# Editing an antibody Fv against a UspA-family stress protein

The starting design is an antibody Fv modelled against a nucleotide-binding universal stress protein of the UspA family, from Propionibacteriales.

Target: MRLAVWVTEGTWPATIDAARDLIGDDQAEVMLIHVLEAGRPPREGFGSLMGRGRVRRSEEQLHQWSEEAAQQMLDQAAERLGRPATVRLETGFPERIVTAVADEVDYLVIGRDGDRSRLGPHSLGKHTRFVVDHAPCRVLLIWPGDVPSSGSLPPPPPDR

Starting design: VH: QVQLVQSGAEVKKPGASVKVSCKASGYTFNMYFINWVRQAPGQGLEWMGDIFPHNGLTQYDKKFQGRVTMTRDTSISTAYMELSRLRSDDTAVYYCARLTLNPEYLTGMDVWGQGTTVTVSS VL: DIQMTQSPSFLSASVGDRVTITCRASQGIGKYLAWYQQKPEKAPKRLIYAASSLASGVPSRFSGSGSGTEFTLTISSLQPEDFATYYCQQIFFEPVTFGQGTKLEIK

Modelled complex:
């Protein structure tokens, strides 16, 4: 079985535990992936303001710290998994990268990273929603904490 | 689920020090700046400085340089702000707030602690 | 330091009104501006980031615009819960600076 875990902040302990439970005693190739969001740069981007005054931190420094912190999170996730895994740290558009990874695996494990206080479509962030809708593999979608009660279910959307 | 919970109110005399704690939960503590902002009674918001918990590196407003120390303990996901040589005009509510590290989206402070009232009086 | 000047400092309006608050930076800050709402005895709440992006969970009646040195926060139809103090903030240049605040009261 080929398995990818999309390691995201605030969700990864639960998705790692779910991956371990899904594998059980079976043989598996596991990939742990995190994507540093590169976003669409604004027209007046970070670089166009450099040299106009005393900036708080350099763009290069922020990128370096971002990569170091994300790699530490991935290392912690790998330790929690407790079995061999390929660790990938990517930079780019999360929905593109994770959807491409989904084409390489049998299962993709994803945590609900939106509003977790109630059931409904807002429980997923927009990048996560895109991946759930477009992933060309089996998706295991996890509540990272307590599951909201069925009483929190919103009414059905209007007919359209 | 993302939460910053601060230590309780403090009453101090001039010349003393105060250390306010800020415990983070629901996210990866090391991956976000923690900023400290204060607000004197009836006044606006005043930035004091920040810390990046991964490496512990700090940046302070020059107004507080030499009196403020910002630290963290990554094992308990907690940031600290210590202000020394307190004066009566340091009476304020002190907030911690997290700030995303993403350099392409400097998005401001998305999650704030509840605030810690520090009163400095004779 | 970058001065952030809000206008007006005080505003009285009725439920249902359209309200505009302005913020001027003493030098160009691109789009690196956030807006906050603060109610008495509460922490600030982020409304807008990157000048015009609506924060998660913020009602669509709030909108932001501007770049460079001039920015606006607009509330399209005031609700009773919108009476608060509003702050703009630049975060790109050292030190981080806030506007002086705009107190919005019920008429």
């Amino acid at each position: 079985m080929r398995l990818a875990v999309w390691v995201t902040e605030g969700t990864w302990p639960a998705t790692i535990d779910a991956a371990r439970d899904l594998i059980g005693d079976d043989q598996a190739e596991v990939m742990l992936i995190h994507v540093l969001e590169a976003g669409r740069p604004p027209r007046e981007g970070f670089g166009s303001l450099m040299g106009r005054g005393r900036v708080r931190r350099s763009e290069e420094q922020l990128h370096q710290w971002s990569e170091e912190a994300a790699q530490q999170m991935l290392d912690q996730a790998a330790e929690r998994l407790g079995r061999p895994a390929t660790v990938r740290l990517e930079t780019g558009f999360p929905e593109r990268i994770v959807t491409a990874v989904a084409d390489e695996v049998d299962y993709l494990v994803i945590g609900r990273d939106g509003d977790r206080s109630r059931l409904g479509p807002h429980s997923l962030g927009k990048h996560t929603r895109f991946v759930v809708d477009h992933a060309p593999c089996r998706v295991l979608l996890i509540w990272p904490g307590d599951v909201p009660s069925s009483g929190s279910l919103p009414p059905p959307p209007p007919d359209r | 689920q993302v939460q910053l919970v601060q230590s309780g109110a403090e009453v101090k005399k001039p010349g003393a020090s105060v250390k306010v704690s800020c415990k983070a939960s629901g996210y990866t503590f090391n991956m976000y700046f923690i900023n400290w902002v204060r607000q004197a009674p009836g006044q606006g918001l005043e930035w004091m400085g920040d810390i990046f918990p991964h490496n512990g590196l700090t940046q302070y407003d020059k107004k507080f340089q030499g009196r403020v120390t910002m630290t963290r303990d990554t094992s308990i996901s907690t940031a600290y702000m210590e202000l020394s040589r307190l004066r009566s005009d340091d009476t304020a509510v002190y907030y911690c707030a997290r700030l995303t590290l993403n350099p392409e989206y400097l998005t401001g402070m998305d999650v704030w602690g509840q605030g810690t009232t520090v009163t400095v009086s004779s | 330091d970058i001065q952030m000047t809000q206008s007006p400092s005080f505003l009285s309006a009725s439920v249902g009104d359209r309200v505009t608050i302005t913020c001027r930076a003493s030098q160009g800050i691109g789009k690196y501006l956030a807006w906050y709402q603060q109610k008495p005895e509460k922490a600030p709440k982020r409304l807008i980031y990157a000048a015009s992006s609506l924060a998660s969970g913020v009602p669509s009646r709030f909108s932001g615009s501007g770049s460079g040195t001039e920015f606006t926060l607009t509330i399209s139809s005031l609700q009773p819960e919108d009476f608060a103090t509003y702050y703009c903030q630049q975060i790109f240049f050292e030190p981080v600076t806030f506007g002086q605040g705009t107190k919005l009261e019920i008429k």

All structures and binding outcomes here are computational estimates, and none has been measured. HC and LC mark the binder's heavy and light chains, and each chain is numbered sequentially.

The heavy chain lies along a target helix. HC Phe33, Phe52, Leu57 and Leu101 gather around target Trp65, while HC Met31 reaches target Ala69, Ala70 and Met73. The light chain meets an arginine-rich loop, where LC Glu94 pairs with target Arg54 and nearby HC Asp50 pairs with target Arg56 and Arg57. Each mutant is made from, and compared with, the best design so far, called the template.

## HC Phe52→His

HC Phe52, in CDR-H2, rests against target Trp65. With histidine, predicted affinity falls. No reliable pose emerges, but the smaller, more polar ring may be a poorer partner for the indole.

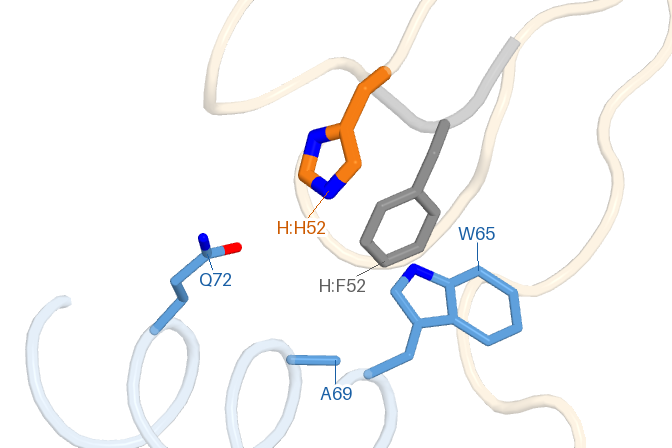
HC Phe52→His, with the old side chain gray, the new one orange and target Trp65, Ala69 and Gln72 blue. The close-ups each come from a single predicted structure, whose polar contacts are dashed; a bond that most other predictions lack is treated as absent in the text.

## HC Asn55→Asp

HC Asn55, also in CDR-H2, only grazes target Trp65. Predicted affinity decreases with aspartate. The mutant's placement is uncertain; one possibility is that the charge is costly to desolvate beside the ring.

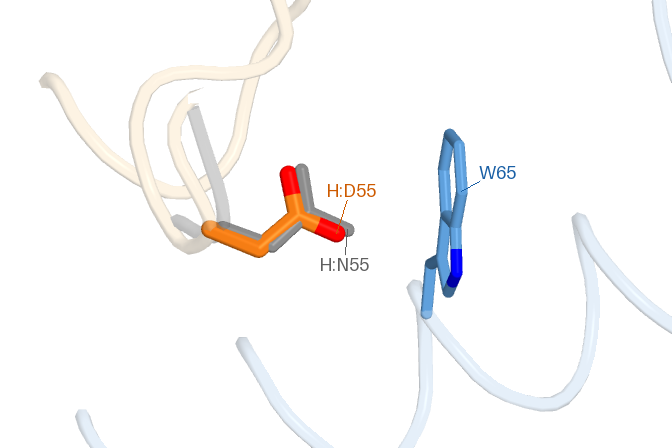
HC Asn55→Asp beside target Trp65, with the mutant laid onto the template's pose.

## HC Asn30→Glu

In CDR-H1, HC Asn30 hydrogen-bonds to target Gln72. Glutamate lowers predicted affinity. Without a dependable pose, its extra length and its charge are both possible causes.

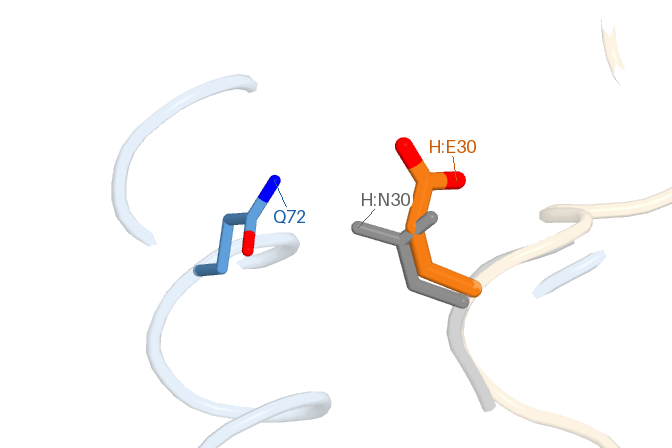
HC Asn30→Glu beside target Gln72.

## HC Leu101→Asn

HC Leu101, in CDR-H3, lies against target Trp65 and Ser66. Predicted affinity falls when it becomes asparagine. The complex is not modelled confidently, but a polar amide probably replaces leucine's hydrophobic packing poorly.

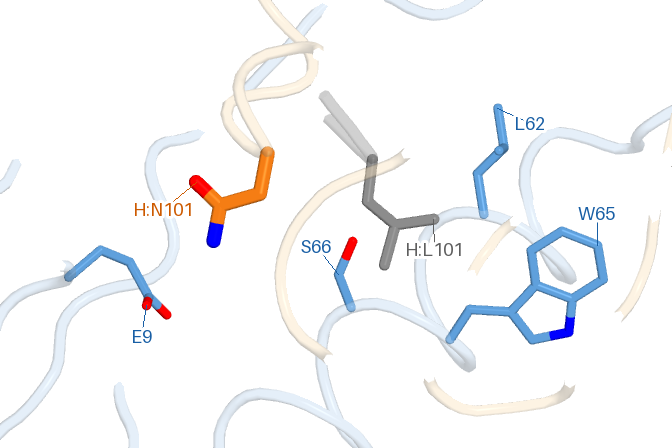
HC Leu101→Asn with target Leu62, Trp65 and Ser66.

## LC Phe92→Thr

LC Phe92, in CDR-L3, contacts target Phe46, Leu49 and Val55, and its backbone hydrogen-bonds to that of target Arg56. The threonine mutant shows a decrease in predicted affinity. Its pose is unresolved, though a small polar side chain presumably covers less of this hydrophobic patch.

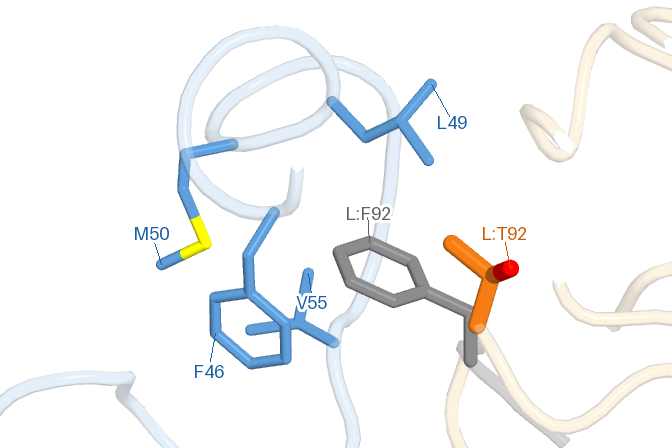
LC Phe92→Thr laid onto the template's pose, with target Phe46, Leu49 and Val55.

## HC Leu101→Tyr

Tyrosine now replaces the leucine beside target Trp65 and Ser66. Predicted affinity falls, and no trustworthy pose results. Asparagine and tyrosine both add polarity and change the shape, suggesting that the site prefers a medium-sized aliphatic group. The starting design remains the template.

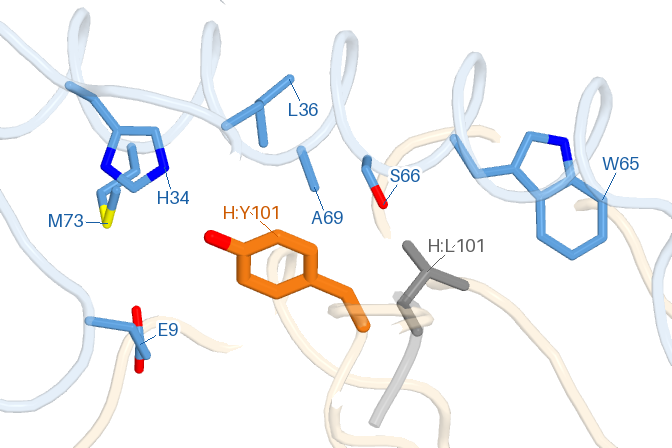
HC Leu101→Tyr with target Trp65, Ser66 and Ala69.

## LC Gly30→Glu

LC Gly30, in CDR-L1, makes only glancing contact with target Glu44 and Leu49. With glutamate, predicted affinity rises, and this mutant becomes the template.

The new carboxylate forms a salt bridge with target Arg40, a likely source of the gain. The pose also shifts: LC Glu94 gains a salt bridge to target Arg57, while HC Asp50 loses its bridge to target Arg56.

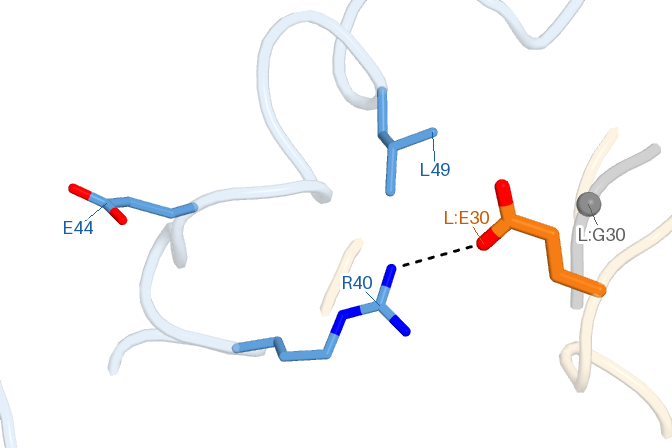
LC Gly30→Glu with target Arg40, Glu44 and Leu49.

## HC Thr100→Arg

HC Thr100, in CDR-H3, has no consistent contact with the target. Arginine increases predicted affinity and is carried forward.

It forms a salt bridge with target Glu9, so the benefit probably comes from a positive side chain long enough to reach an acidic loop residue. Elsewhere, HC His54 gains a hydrogen bond to target Glu68.

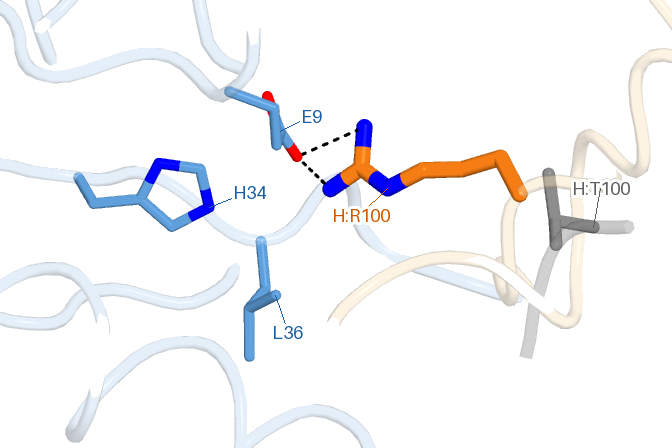
HC Thr100→Arg with target Glu9, His34 and Leu36.

## HC Tyr27→Phe

HC Tyr27, in CDR-H1, brushes target Glu9 and Gly10. Without its hydroxyl, predicted affinity decreases. Phenylalanine makes the same faint contacts, but hydrogen bonds from HC Asn30 to target Gln72 and from HC His54 to target Glu68 disappear. Tyrosine may act indirectly, by positioning the loop.

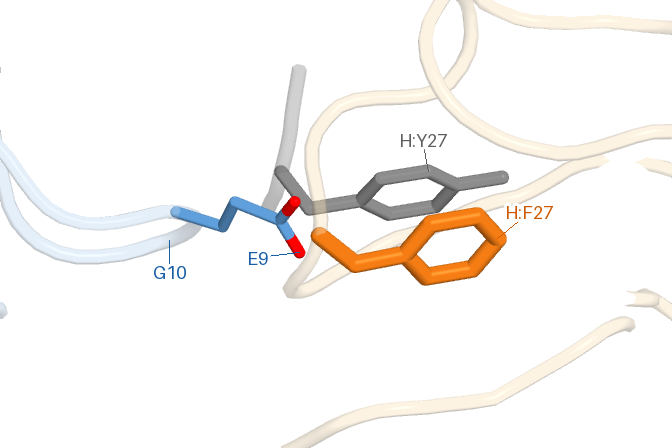
HC Tyr27→Phe near target Glu9 and Gly10.

## HC Tyr105→Ile

In the template, HC Tyr105 of CDR-H3 leans on target Glu37. Predicted affinity rises sharply with isoleucine, which joins the template.

In a shifted pose, isoleucine lies along target Glu37, Ala38 and Gly39. HC Arg100 now pairs with target Glu37, and HC Glu104 hydrogen-bonds to target His63 and the backbone of target Gly39. The smaller side chain seems to let CDR-H3 settle more closely against this loop.

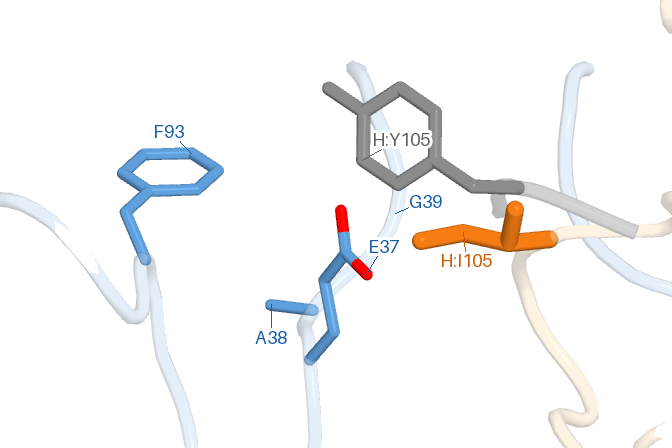
HC Tyr105→Ile with target Glu37, Ala38 and Gly39.

## HC Thr58→Val

HC Thr58, in CDR-H2, makes no lasting target contact. Predicted affinity is essentially unchanged by valine, and the template keeps threonine. Valine is similar in size and likewise finds no regular partner, which fits the neutral result.

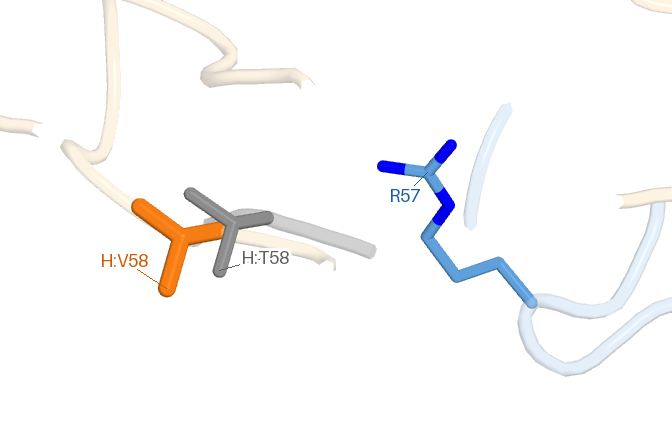
HC Thr58→Val with target Arg57.

## HC Met31→Ile

HC Met31, in CDR-H1, nestles among target Glu9, Ala69, Ala70 and Met73. Isoleucine brings a large fall in predicted affinity. Contact with target Ala70 and Met73 is lost, the pose moves, and HC Arg100 trades target Glu37 for Glu9. Methionine's flexible, unbranched chain probably reaches where a β-branched one cannot.

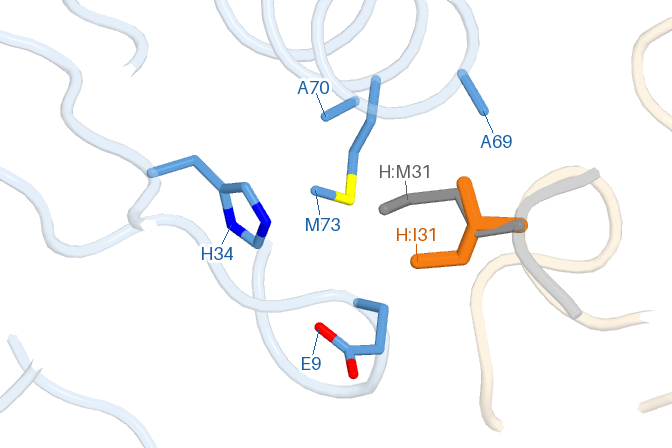
HC Met31→Ile with target Glu9, Ala69, Ala70 and Met73.

## HC His54→Leu, HC Asn102→Arg and HC Glu104→Val

HC His54, in CDR-H2, contacts target Glu68 and Ala69 and hydrogen-bonds to target Gln72. In CDR-H3, HC Asn102 bonds to the backbone of target Glu37, and HC Glu104 to target Gly39 and His63. With all three replaced, predicted affinity decreases steeply.

Those hydrogen bonds vanish, the arginine only skims target Glu37 and Ser66, and HC Thr28 leaves target Glu9 as the pose shifts. Lost polar contacts are a plausible cause, but no single edit can be blamed.

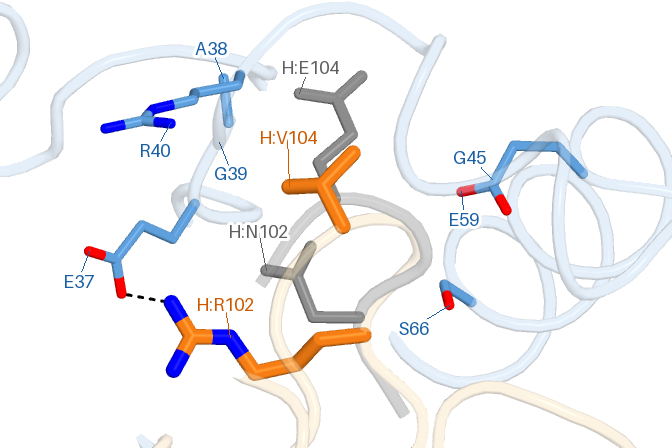
HC Glu104→Val and HC Asn102→Arg with target Glu37, Gly39, Glu59 and Ser66.

## HC Arg100→His, HC Pro103→Tyr and LC Glu94→His

HC Arg100 forms a salt bridge with target Glu37, as LC Glu94 of CDR-L3 does with target Arg57. HC Pro103, in CDR-H3, sits against target Glu59, Leu62 and His63. Together, the edits greatly decrease predicted affinity.

No convincing pose is found. Mostly neutral histidines would be poor substitutes in the salt bridges, and tyrosine could reshape CDR-H3, but these effects cannot be separated.

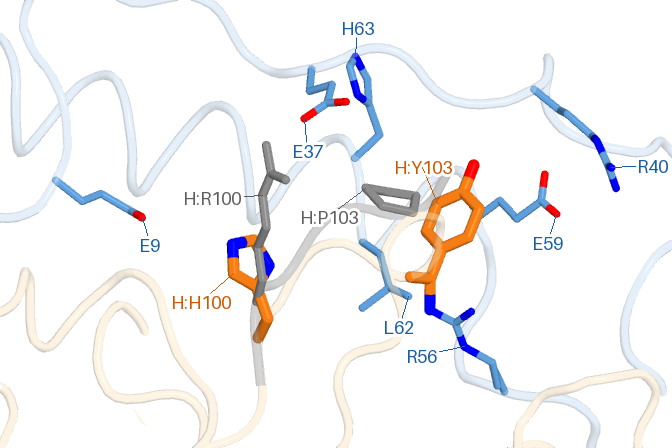
HC Pro103→Tyr and HC Arg100→His with target Glu37, Glu59, Leu62 and His63.

## HC Tyr27→Thr

HC Tyr27 still lies at the fringe of target Glu9 and Gly10. With threonine, predicted affinity falls markedly. Threonine hydrogen-bonds to target Glu9, yet the pose shifts and HC Thr28 loses its bonds to that residue's backbone. As with phenylalanine, the losses appear elsewhere, suggesting that the whole tyrosine supports CDR-H1.

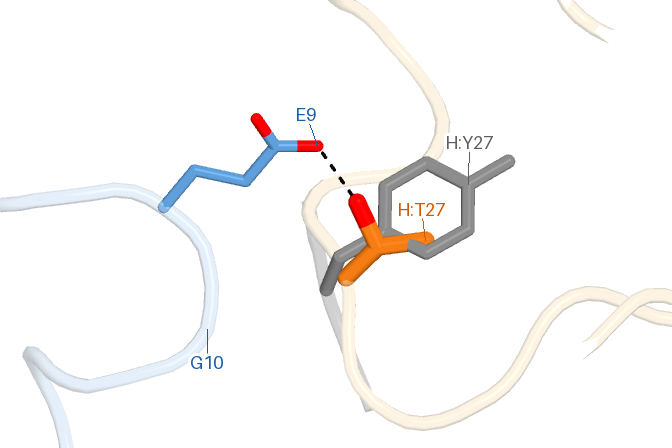
HC Tyr27→Thr near target Glu9 and Gly10.

## HC Pro103→Glu

This edit replaces the proline that meets target Glu59, Leu62 and His63. A large decrease in predicted affinity follows. In the altered pose, glutamate leaves the helix, touches target Gly39 and lies near target Glu37, while HC Thr28 loses hydrogen bonds to target Glu9 and Trp12. Charge repulsion and the loss of proline's rigidity may both contribute.

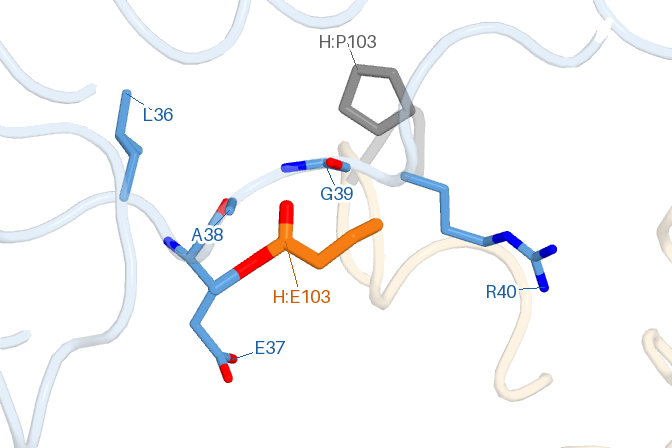
HC Pro103→Glu with target Glu37, Ala38 and Gly39, with the template laid onto the mutant's pose.

## HC Asn30→Thr, HC Leu57→Lys and LC Phe93→Asp

HC Asn30 hydrogen-bonds to target Gln72, HC Leu57 of CDR-H2 touches target Trp65, and LC Phe93 of CDR-L3 touches target Leu49. Predicted affinity increases with the three edits, and all are kept.

Threonine gives up the hydrogen bond, lysine stays against target Trp65, and aspartate only grazes target Arg54 and Val55. A close like-charge approach between HC Glu104 and target Glu59 disappears, which may help. The contacts do not otherwise explain the gain, and no edit can be credited alone.

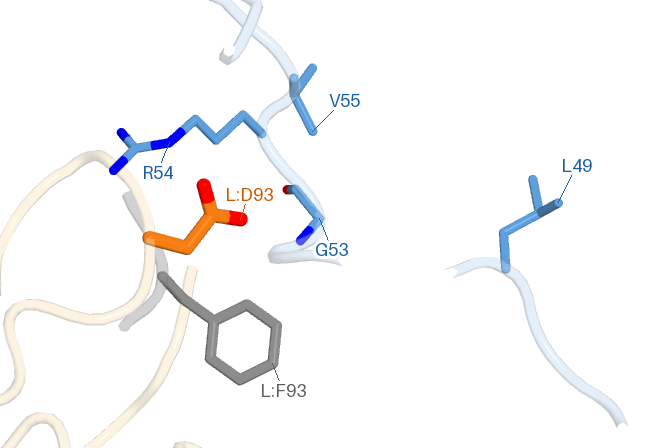
LC Phe93→Asp with target Leu49, Arg54 and Val55.

## The resulting design

The best design carries HC Asn30→Thr, Leu57→Lys, Thr100→Arg and Tyr105→Ile, with LC Gly30→Glu and Phe93→Asp. Its predicted affinity is far above that of the start, and its interface is confidently modelled.

Final design: VH: QVQLVQSGAEVKKPGASVKVSCKASGYTFTMYFINWVRQAPGQGLEWMGDIFPHNGKTQYDKKFQGRVTMTRDTSISTAYMELSRLRSDDTAVYYCARLRLNPEILTGMDVWGQGTTVTVSS VL: DIQMTQSPSFLSASVGDRVTITCRASQGIEKYLAWYQQKPEKAPKRLIYAASSLASGVPSRFSGSGSGTEFTLTISSLQPEDFATYYCQQIFDEPVTFGQGTKLEIK

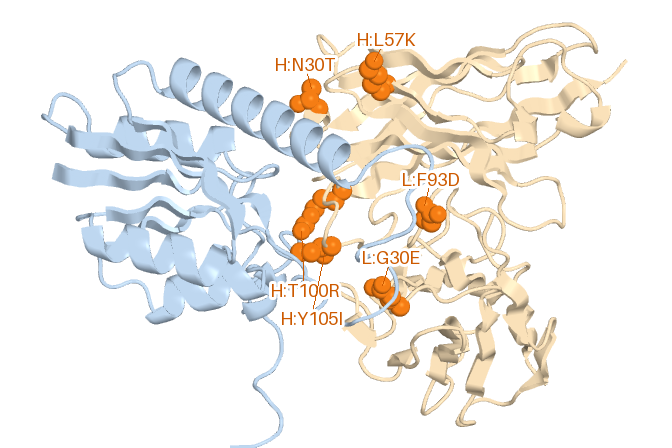
The final complex, with the target pale blue, the binder pale orange and side chains that differ from the start as orange spheres.

## What this target wants from a binder

Along the helix around target Trp65, the predictions favor well-fitted nonpolar side chains: flexible HC Met31, aromatic HC Phe52, aliphatic HC Leu101 and rigid HC Pro103.

At the loops they favor complementary charge, with HC Arg100 facing target Glu37 and LC Glu30 facing target Arg40. HC Asp50 and LC Glu94 likewise pair with target Arg57, though neither is tested alone. Compact, hydrophobic HC Ile105 suits target Glu37 to Gly39, alongside hydrogen bonds from HC Asn102 and Glu104.

The predictions argue against polar replacements at HC Phe52, HC Leu101 or LC Phe92, branching at HC Met31, and acidic side chains at HC positions 30, 55 and 103. They also favor keeping HC Tyr27, which hardly meets the target but appears to hold its neighbours in place.